The target is the SIS domain of AgaS, a D-galactosamine-6-phosphate deaminase from Shewanella sp. Its site is a largely helical, hydrophobic surface with some polar and loop residues.

Target sequence: LTERLADIRLQSEQPSKRVVFLGGGPLKAIAQEAALKYLELTAGQVVSAFESPLGFRHGPKSLVDSHTQVLVMMSSDPYTRQYDNDLIQELKRDNQALSVLTLSEELLTGSSGLNEVWLGLPFILWCQILAIYKAIQLKVSPDNP

Starting minibinder, with 63 residues and two helices: SFLEEYLEKLVDIMEKLIKLMKDDHHHHHHHHHHHSSSARELKKIISEIIEFNDEIDDALESQ

Backbone model:
């Protein structure tokens, strides 16, 4: 986990002004929570948004610029994962984003096909760590002016 | 700072979750352990996450 923390810290050091959390199906609710915590912990200094990959592709994809970090939460369902992969390939081909980060259950835990009770927990915890590191970097503290 | 304290707490929770997931994945039945032990431990981790979120919300309100 210590090595993974260094990666999360490095991602938090990206000079982003906007972060978009993407998740399909059940992961959309996880992406929504991640975006809310990011916004709250950074005191609004980073604009945070969430969408499904399909909704993002058909709507606000034009918001992606060199100040926008995109984070994709990969679906475990093979059908939904096709849409995730299609979007990722398109974003990388466009090459407009500051970064495109993909998270998967396999990457976060080293396992796949875990039961449904585990769904979302590694994603939300990873994203919360990211948000805290960013808040520390920005020197935002609700208790310490 | 409290952010650094929250980071430490969140890392501890994440480590417990990853350990539990790896233990459950191995499925070592030779020890006569019931899978209910894994579910009970997961319930504890979920409770810690909920408590952590409440602490953050309280800290943000007191700003």
């Amino acid at each position: 986990l210590t090595e993974r923390l260094a990666d999360i810290r490095l991602q938090s050091e990206q000079p982003s002004k906007r972060v978009v959390f993407l998740g399909g199906g059940p992961l959309k609710a996880i992406a929504q929570e991640a975006a809310l915590k990011y916004l709250e912990l950074t005191a609004g200094q980073v604009v945070s948004a969430f969408e499904s990959p399909l909704g993002f592709r058909h709507g606000p994809k034009s918001l992606v610029d060199s100040h926008t970090q995109v984070l994709v939460m990969m679906s475990s369902d093979p059908y939904t994962r096709q849409y995730d992969n299609d979007l990722i390939q398109e974003l990388k081909r466009d090459n407009q984003a500051l970064s495109v980060l993909t998270l998967s259950e396999e990457l976060l835990t080293g396992s796949s096909g875990l039961n449904e009770v585990w769904l979302g927990l590694p994603f939300i915890l990873w994203c919360q760590i990211l948000a805290i590191y960013k808040a520390i970097q920005l020197k935002v503290s609700p208790d310490n002016p | 700072s409290f952010l650094e304290e929250y980071l430490e707490k969140l890392v501890d929770i994440m480590e417990k979750l990853i350990k539990l997931m790896k233990d459950d994945h191995h499925h070592h039945h030779h020890h006569h352990h019931h899978h209910s032990s894994s579910a009970r431990e997961l319930k504890k981790i979920i409770s810690e996450i909920i408590e952590f979120n409440d602490e953050i919300d309280d800290a943000l309100e007191s700003q």

Binder helix 1 lies along target residues from Trp118 to Ile136 and reaches target Leu1 and Leu5. Helix 2 meets the same stretch, along with target Lys37 and Glu40. All structures and outcomes here are computed, not measured. Each variant alters the parent sequence, meaning the best binder design so far.

Problem: Phe2→Tyr adds a hydroxyl at the start of helix 1, where Phe2 has no lasting target contact. Is this variant predicted to be a poorer binder than the parent sequence?

Solution: No, it is predicted to be about equivalent, and Phe2 stays. Tyr2 hydrogen-bonds to target Lys139, but a bond at the rim may gain little over bonding with water.

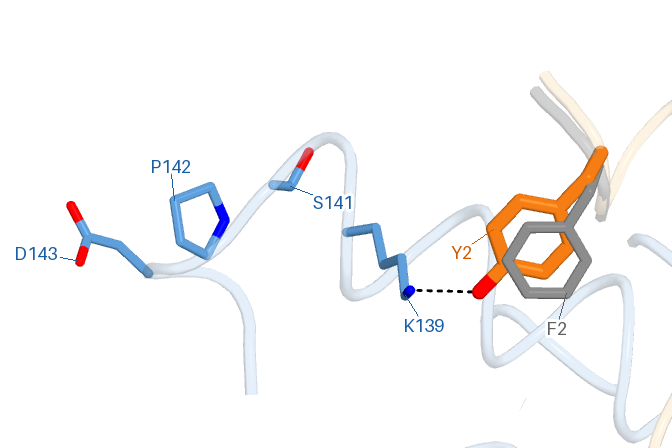
Phe2→Tyr, with the old side chain gray, the new one orange, and target Lys139, Ser141, Pro142 and Asp143 blue. Each close-up shows one of several predicted models, with close polar atoms joined by dashes; the text follows the consensus of the predictions, so the two can differ.

Problem: In helix 2, Asn53→Trp replaces a hydrogen-bond partner of target Gln128, and Ala59→Trp replaces a residue with no regular contact. Should this pair be avoided?

Solution: No, it boosts predicted binding, and both substitutions enter the parent sequence. Trp53 keeps a hydrogen bond to target Gln128 and also packs against it, while Trp59 only grazes target Leu41. Binder Leu10 and Met14 gain contacts, though Asp24 loses target Trp118. A ring that both bonds and buries surface plausibly helps, but neither substitution is tested alone.

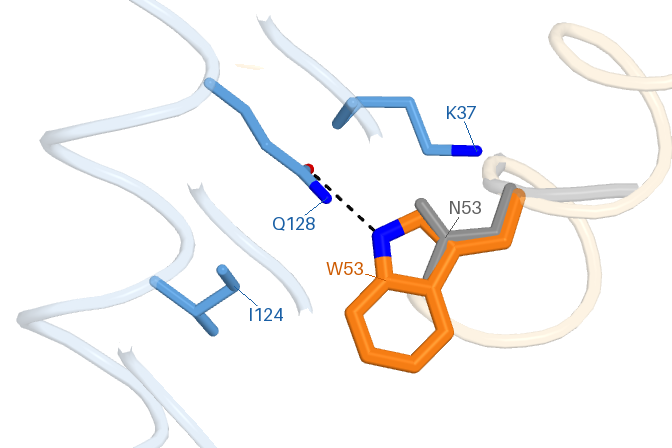
Asn53→Trp beside target Lys37, Ile124 and Gln128.

Problem: Leu10→Glu changes a helix 1 residue resting on target Leu125, Gln128 and Ile129, and Leu42→Asn changes a helix 2 contact with target Trp118. Do they make the modelled association less stable?

Solution: Yes, it becomes less stable in the model, and neither is kept. Glu10 still meets target Leu125 and Ile129 but loses Gln128, while Asn42 stays against target Trp118. The likely cost is stripping water from polar groups to press them onto nonpolar surface.

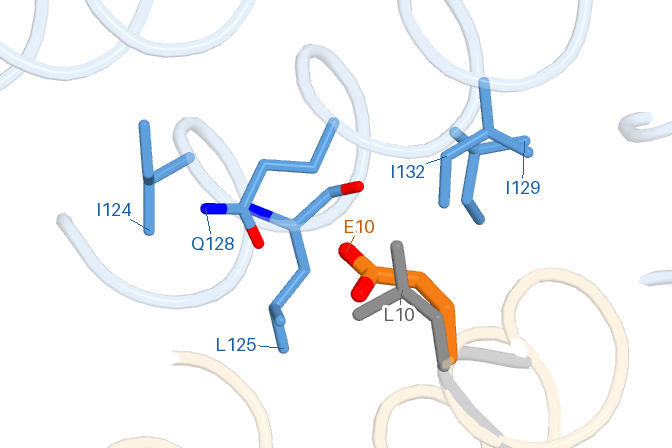
Leu10→Glu among target Leu125, Gln128 and Ile129.

Problem: Met21, in helix 1, nestles against target Thr109, Leu114 and Pro122. How does Met21→Trp look for binding?

Solution: Poor; predicted binding deteriorates, so Met21 remains. The ring reaches the same residues plus target Trp118, but binder Met14 loses target Leu108 and Trp126, and binder Lys22 loses target Thr109. A rigid, bulky group seems to win its own contact at its neighbours' expense.

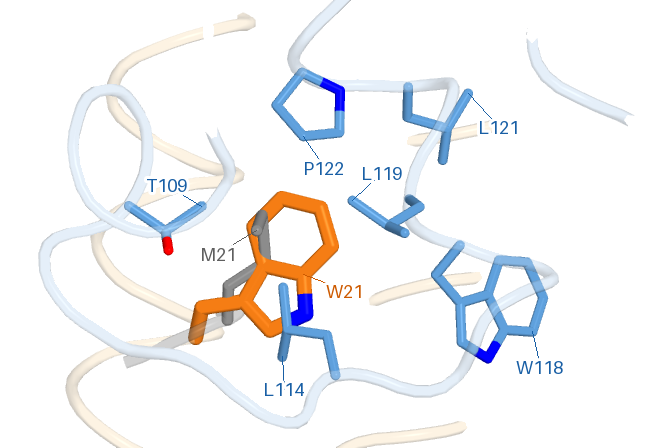
Met21→Trp with target Thr109, Leu114, Trp118 and Pro122.

Problem: Early in helix 1, Leu3 lies against target Ala135, Ile136 and Lys139, while Glu4 just brushes target Ile136. Up, down, or flat: predicted binding after Leu3→Val and Glu4→Leu?

Solution: Sharply down, and the pair is discarded. The binder cannot be placed reliably, so its new contacts are unknown. Valine's shorter reach and weaker helix preference could matter, as could losing the glutamate.

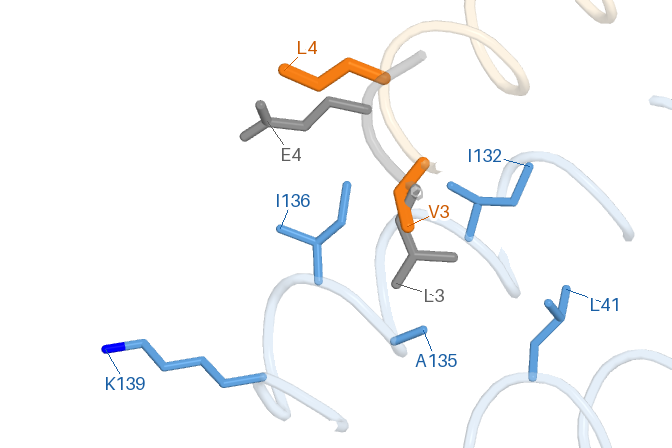
Leu3→Val and Glu4→Leu near target Ala135, Ile136 and Lys139.

Problem: Tyr6→Phe alters a faint helix 1 contact with target Ile132. In helix 2, Ile49→Arg replaces packing against target Leu125, and Leu60→Lys replaces packing against target Glu40 and Leu41. May I ask whether this is bad news for binding?

Solution: Yes, the prediction is bad news, and the parent sequence stands. No dependable pose emerges. Putting a charge against target Leu125 is a plausible cause, though the three effects cannot be separated.

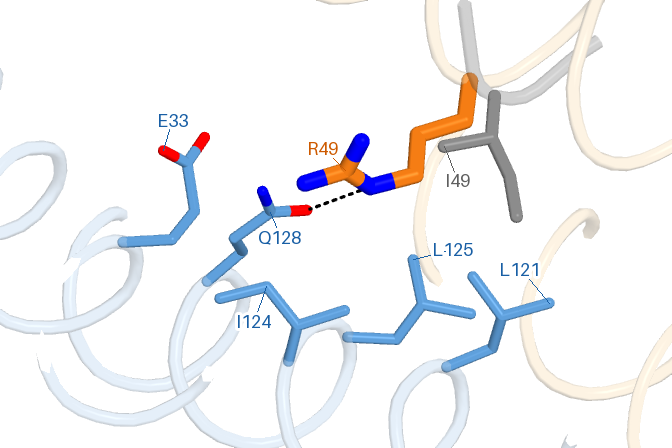
Ile49→Arg with target Leu121, Ile124, Leu125 and Gln128.

Problem: Leu10→Phe enlarges the side chain touching target Leu125, Gln128 and Ile129, and Glu15→Lys reverses a helix 1 charge beside target Leu1. Is this variant a poorer binder than the parent sequence?

Solution: Yes, it is predicted to be poorer and is set aside. Its position on the target is uncertain. The ring may crowd a space suited to leucine, or the reversed charge may be unwelcome.

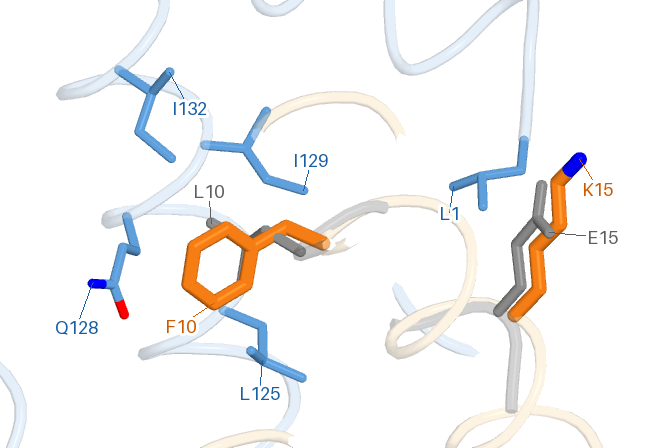
Leu10→Phe and Glu15→Lys with target Leu1, Leu125, Gln128 and Ile129.

Problem: Leu17, midway along helix 1, covers target Leu121 and Pro122, while binder Leu60 leans on target Glu40 and Leu41. Should Leu17→Glu with Leu60→Glu be avoided?

Solution: Yes, predicted binding drops steeply, and both leucines stay. There is no trustworthy pose, but the parent structure suggests two penalties: one carboxylate would face hydrophobic surface, and the other the like charge of target Glu40.

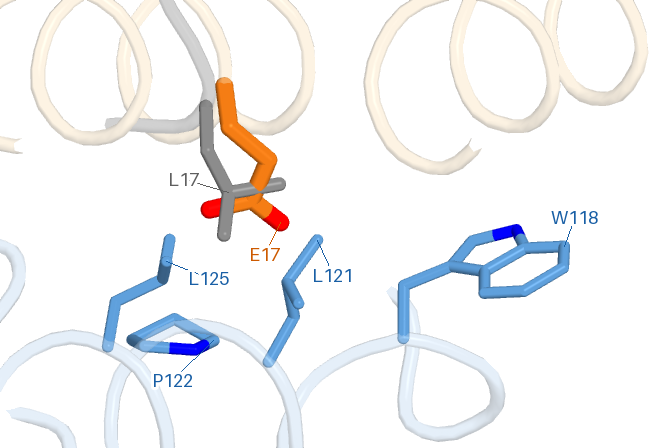
Leu17→Glu facing target Trp118, Leu121, Pro122 and Leu125.

Problem: Ile56, in helix 2, makes only glancing contact with target Lys37 and Leu41. Does Ile56→Phe make the association less stable?

Solution: Yes, the computed association is less stable, so Ile56 is retained. Phe56 does pack against target Leu41, but binder Leu60 loses that contact. Binder Tyr6 gains target Ile132, while binder Leu3 and Leu10 lose target Ala135 and Leu125, respectively. The ring appears to displace existing packing.

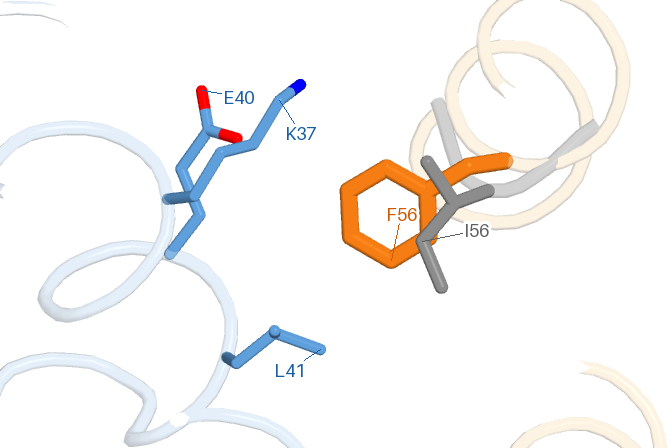
Ile56→Phe beside target Lys37, Glu40 and Leu41.

Problem: Met14, in helix 1, sits among target Leu1, Leu108, Pro122, Leu125, Trp126 and Ile129. How does Met14→Leu look for binding?

Solution: Promising: predicted binding improves, and Leu14 joins the parent sequence. It gives up target Leu1 and Leu108 but holds the rest, while binder Val11, Ile18 and Ile49 gain target Ile129, Leu108 and Leu121, respectively. A more compact hydrophobic side chain probably lets its neighbours settle closer.

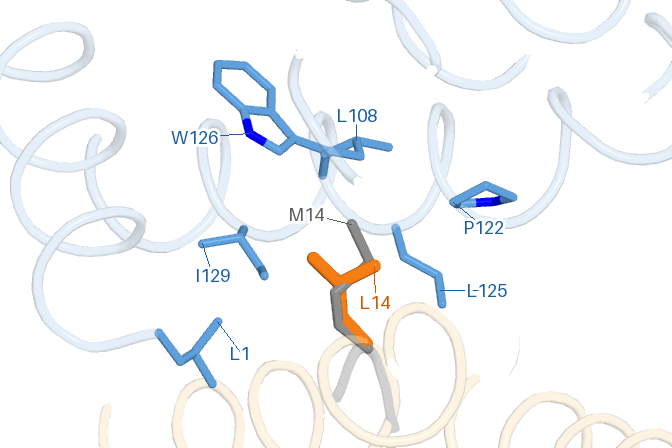
Met14→Leu among target Leu108, Pro122, Leu125, Trp126 and Ile129.

Problem: In helix 1, Leu7 touches target Ile129, Ile132 and Tyr133, and Leu10 touches target Leu125, Gln128 and Ile129. Up, down, or flat: predicted binding after Leu7→Phe and Leu10→Val?

Solution: Far down, and neither is carried forward. With no credible placement, contacts cannot explain the fall. Extra bulk at position 7 might hold the helix away just as position 10 loses reach.

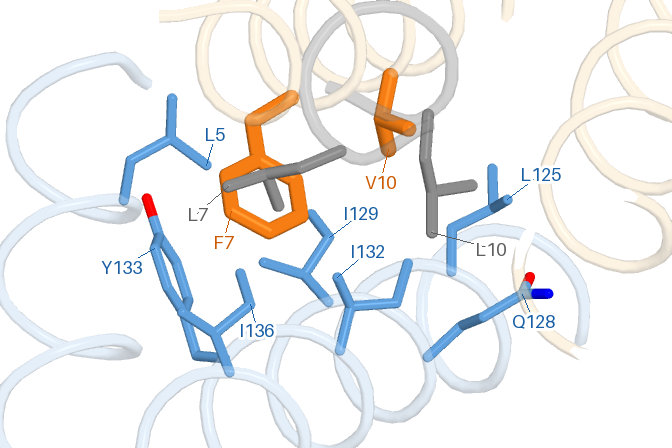
Leu7→Phe and Leu10→Val with target Leu125, Ile129, Ile132 and Tyr133.

Problem: Leu7→Gly removes the side chain touching target Ile129, Ile132 and Tyr133. Farther along helix 1, His25→Leu replaces a residue that hydrogen-bonds to target Glu105 and rests on target Ser111. Would you say this is bad news for binding?

Solution: No, the prediction is good news, and both are adopted. Gly7 only skims target Ile132, and Leu25 lightly meets target Ser111 and Ser112. However, binder Glu4 gains target Ile136, and binder Leu14 and Glu15 gain target Leu5. The benefit may come from the helix reseating, with either substitution responsible.

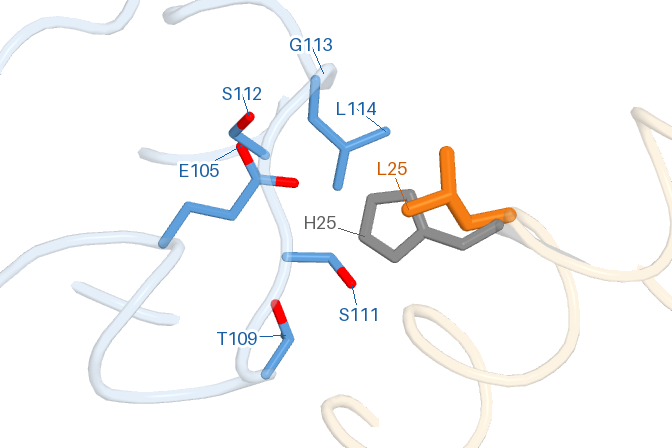
His25→Leu near target Glu105, Thr109, Ser111 and Ser112.

Problem: Ile13→Val trims a helix 1 residue that scarcely reaches target Leu125. Is this variant a poorer binder than the parent sequence?

Solution: No, it is predicted to be better, and it becomes the parent sequence. Val13 has the same marginal contact, and binder Ile18 loses target Leu1. The contacts do not explain the gain.

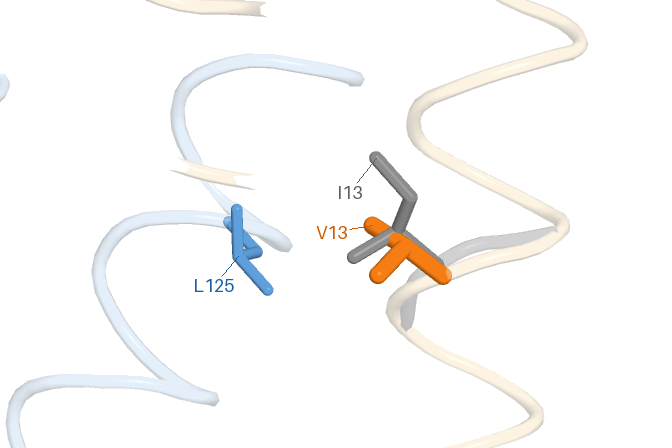
Ile13→Val beside target Leu125.

Problem: Asp24→Val changes a helix 1 residue that hardly meets target Leu114. His27→Ala in helix 1 and Asp54→Arg in helix 2 change residues without persistent contacts. Should this combination be avoided?

Solution: No, it boosts modelled binding, and all three are kept. Val24 packs against target Leu114 and Trp118, while Ala27 and Arg54 stay off the interface. Binder Leu20 gains target Trp118, and binder Leu25 gains target Thr109 and Ser112. Trading a charge for a nonpolar group plausibly suits this patch, though the other two substitutions may help indirectly.

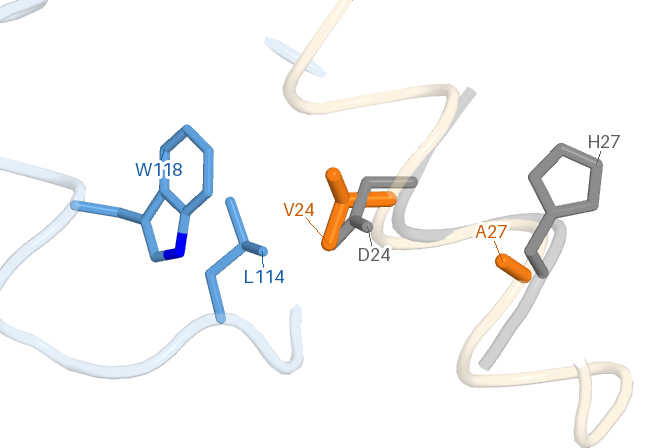
Asp24→Val and His27→Ala with target Leu114 and Trp118.

Problem: Binder Glu15 hydrogen-bonds to target Thr2 and lies against target Leu5. Asp57, in helix 2, forms a salt bridge with target Lys37, close to the like-charged target Glu40. Do Glu15→Ala and Asp57→Trp make the association less stable?

Solution: Yes, it is predicted to be far less stable, and the parent sequence is unchanged. The pose is unreliable, but neither new side chain is acidic, so losing the hydrogen bond, the salt bridge or both is a likely cause.

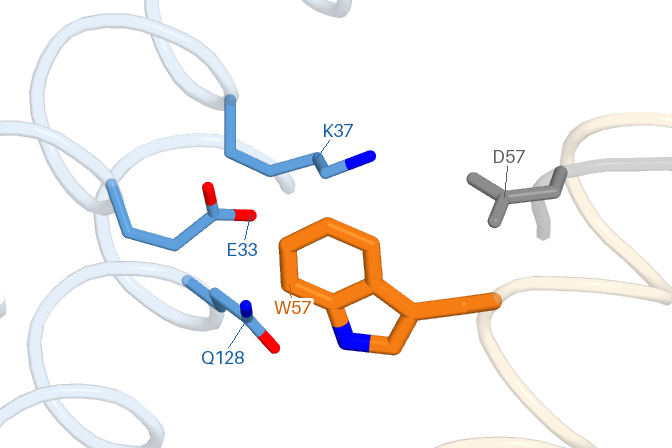
Asp57→Trp, with the variant laid onto the parent's pose, near target Glu33, Lys37 and Gln128.

Problem: Binder Leu10 contacts target Gln128 and Ile129, and binder Leu14 contacts target Leu5, Pro122, Leu125, Trp126 and Ile129. Ile46, in helix 2, grazes target Leu121. How do Leu10→Thr, Leu14→Gly and Ile46→Glu look for binding?

Solution: Very poor; predicted binding deteriorates greatly, and none is kept. No clear bound arrangement is found. Shrinking both leucines probably hollows out the hydrophobic centre, and the added charge may compound the loss.

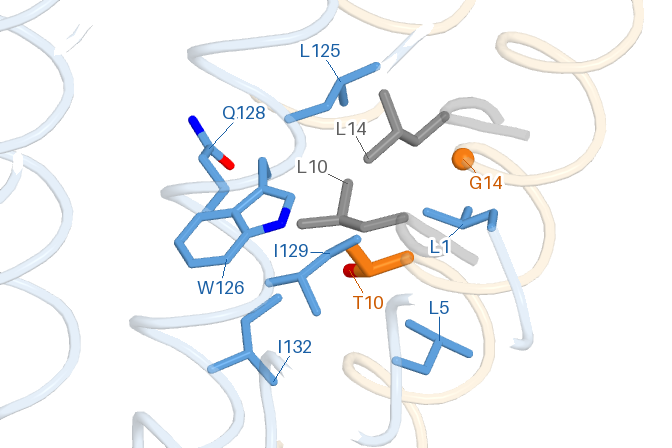
Leu14→Gly and Leu10→Thr with target Leu5, Leu125, Trp126, Gln128 and Ile129.

The best design overall carries Leu7→Gly, Ile13→Val, Met14→Leu, Asp24→Val, His25→Leu, His27→Ala, Asn53→Trp, Asp54→Arg and Ala59→Trp. It is predicted to bind far better than the starting design, with a confidently modelled interface.

Final sequence: SFLEEYGEKLVDVLEKLIKLMKDVLHAHHHHHHHHSSSARELKKIISEIIEFWREIDDWLESQ

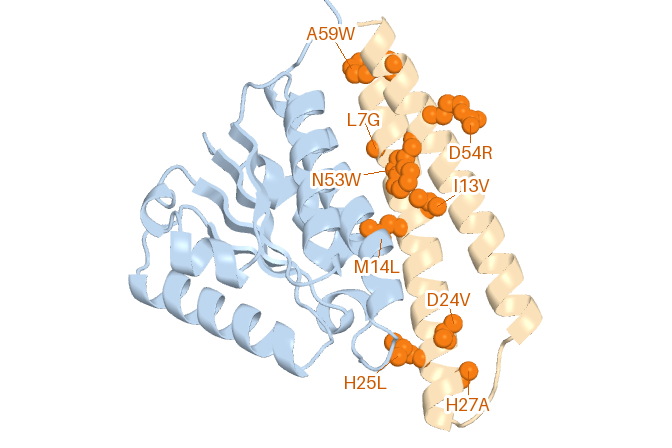
The whole final complex, with the target pale blue, the binder pale orange, and side chains that differ from the start as orange spheres.

For this target, the predictions favor a hydrophobic stripe of moderate-sized side chains. Binder Leu10, Val11, Leu14 and Leu17, supported by Ile49, cover the target surface from Leu121 to Ile129, with leucine preferred over methionine at position 14. Binder Leu20, Met21, Val24, Leu25 and Leu42 cover target Trp118 and the nearby loop, while binder Leu3 and Glu4 meet target Ile136 at the other end.

Polar target residues have matching partners in the favored design: binder Trp53 bonds to and covers target Gln128, binder Glu15 bonds to target Thr2, and binder Asp57 pairs with target Lys37. Valine is favored over isoleucine at binder position 13, and position 7 can do without a side chain.

The predictions argue against tryptophan at binder position 21 and phenylalanine at 56, each of which costs packing elsewhere. Less certainly, because these substitutions come in groups, they discourage charges in the hydrophobic stripe, replacing Leu10, shrinking Leu3 or Leu14, and removing the acids at 15 and 57. Above all, they favor side chains that fit without pushing their neighbours off the target.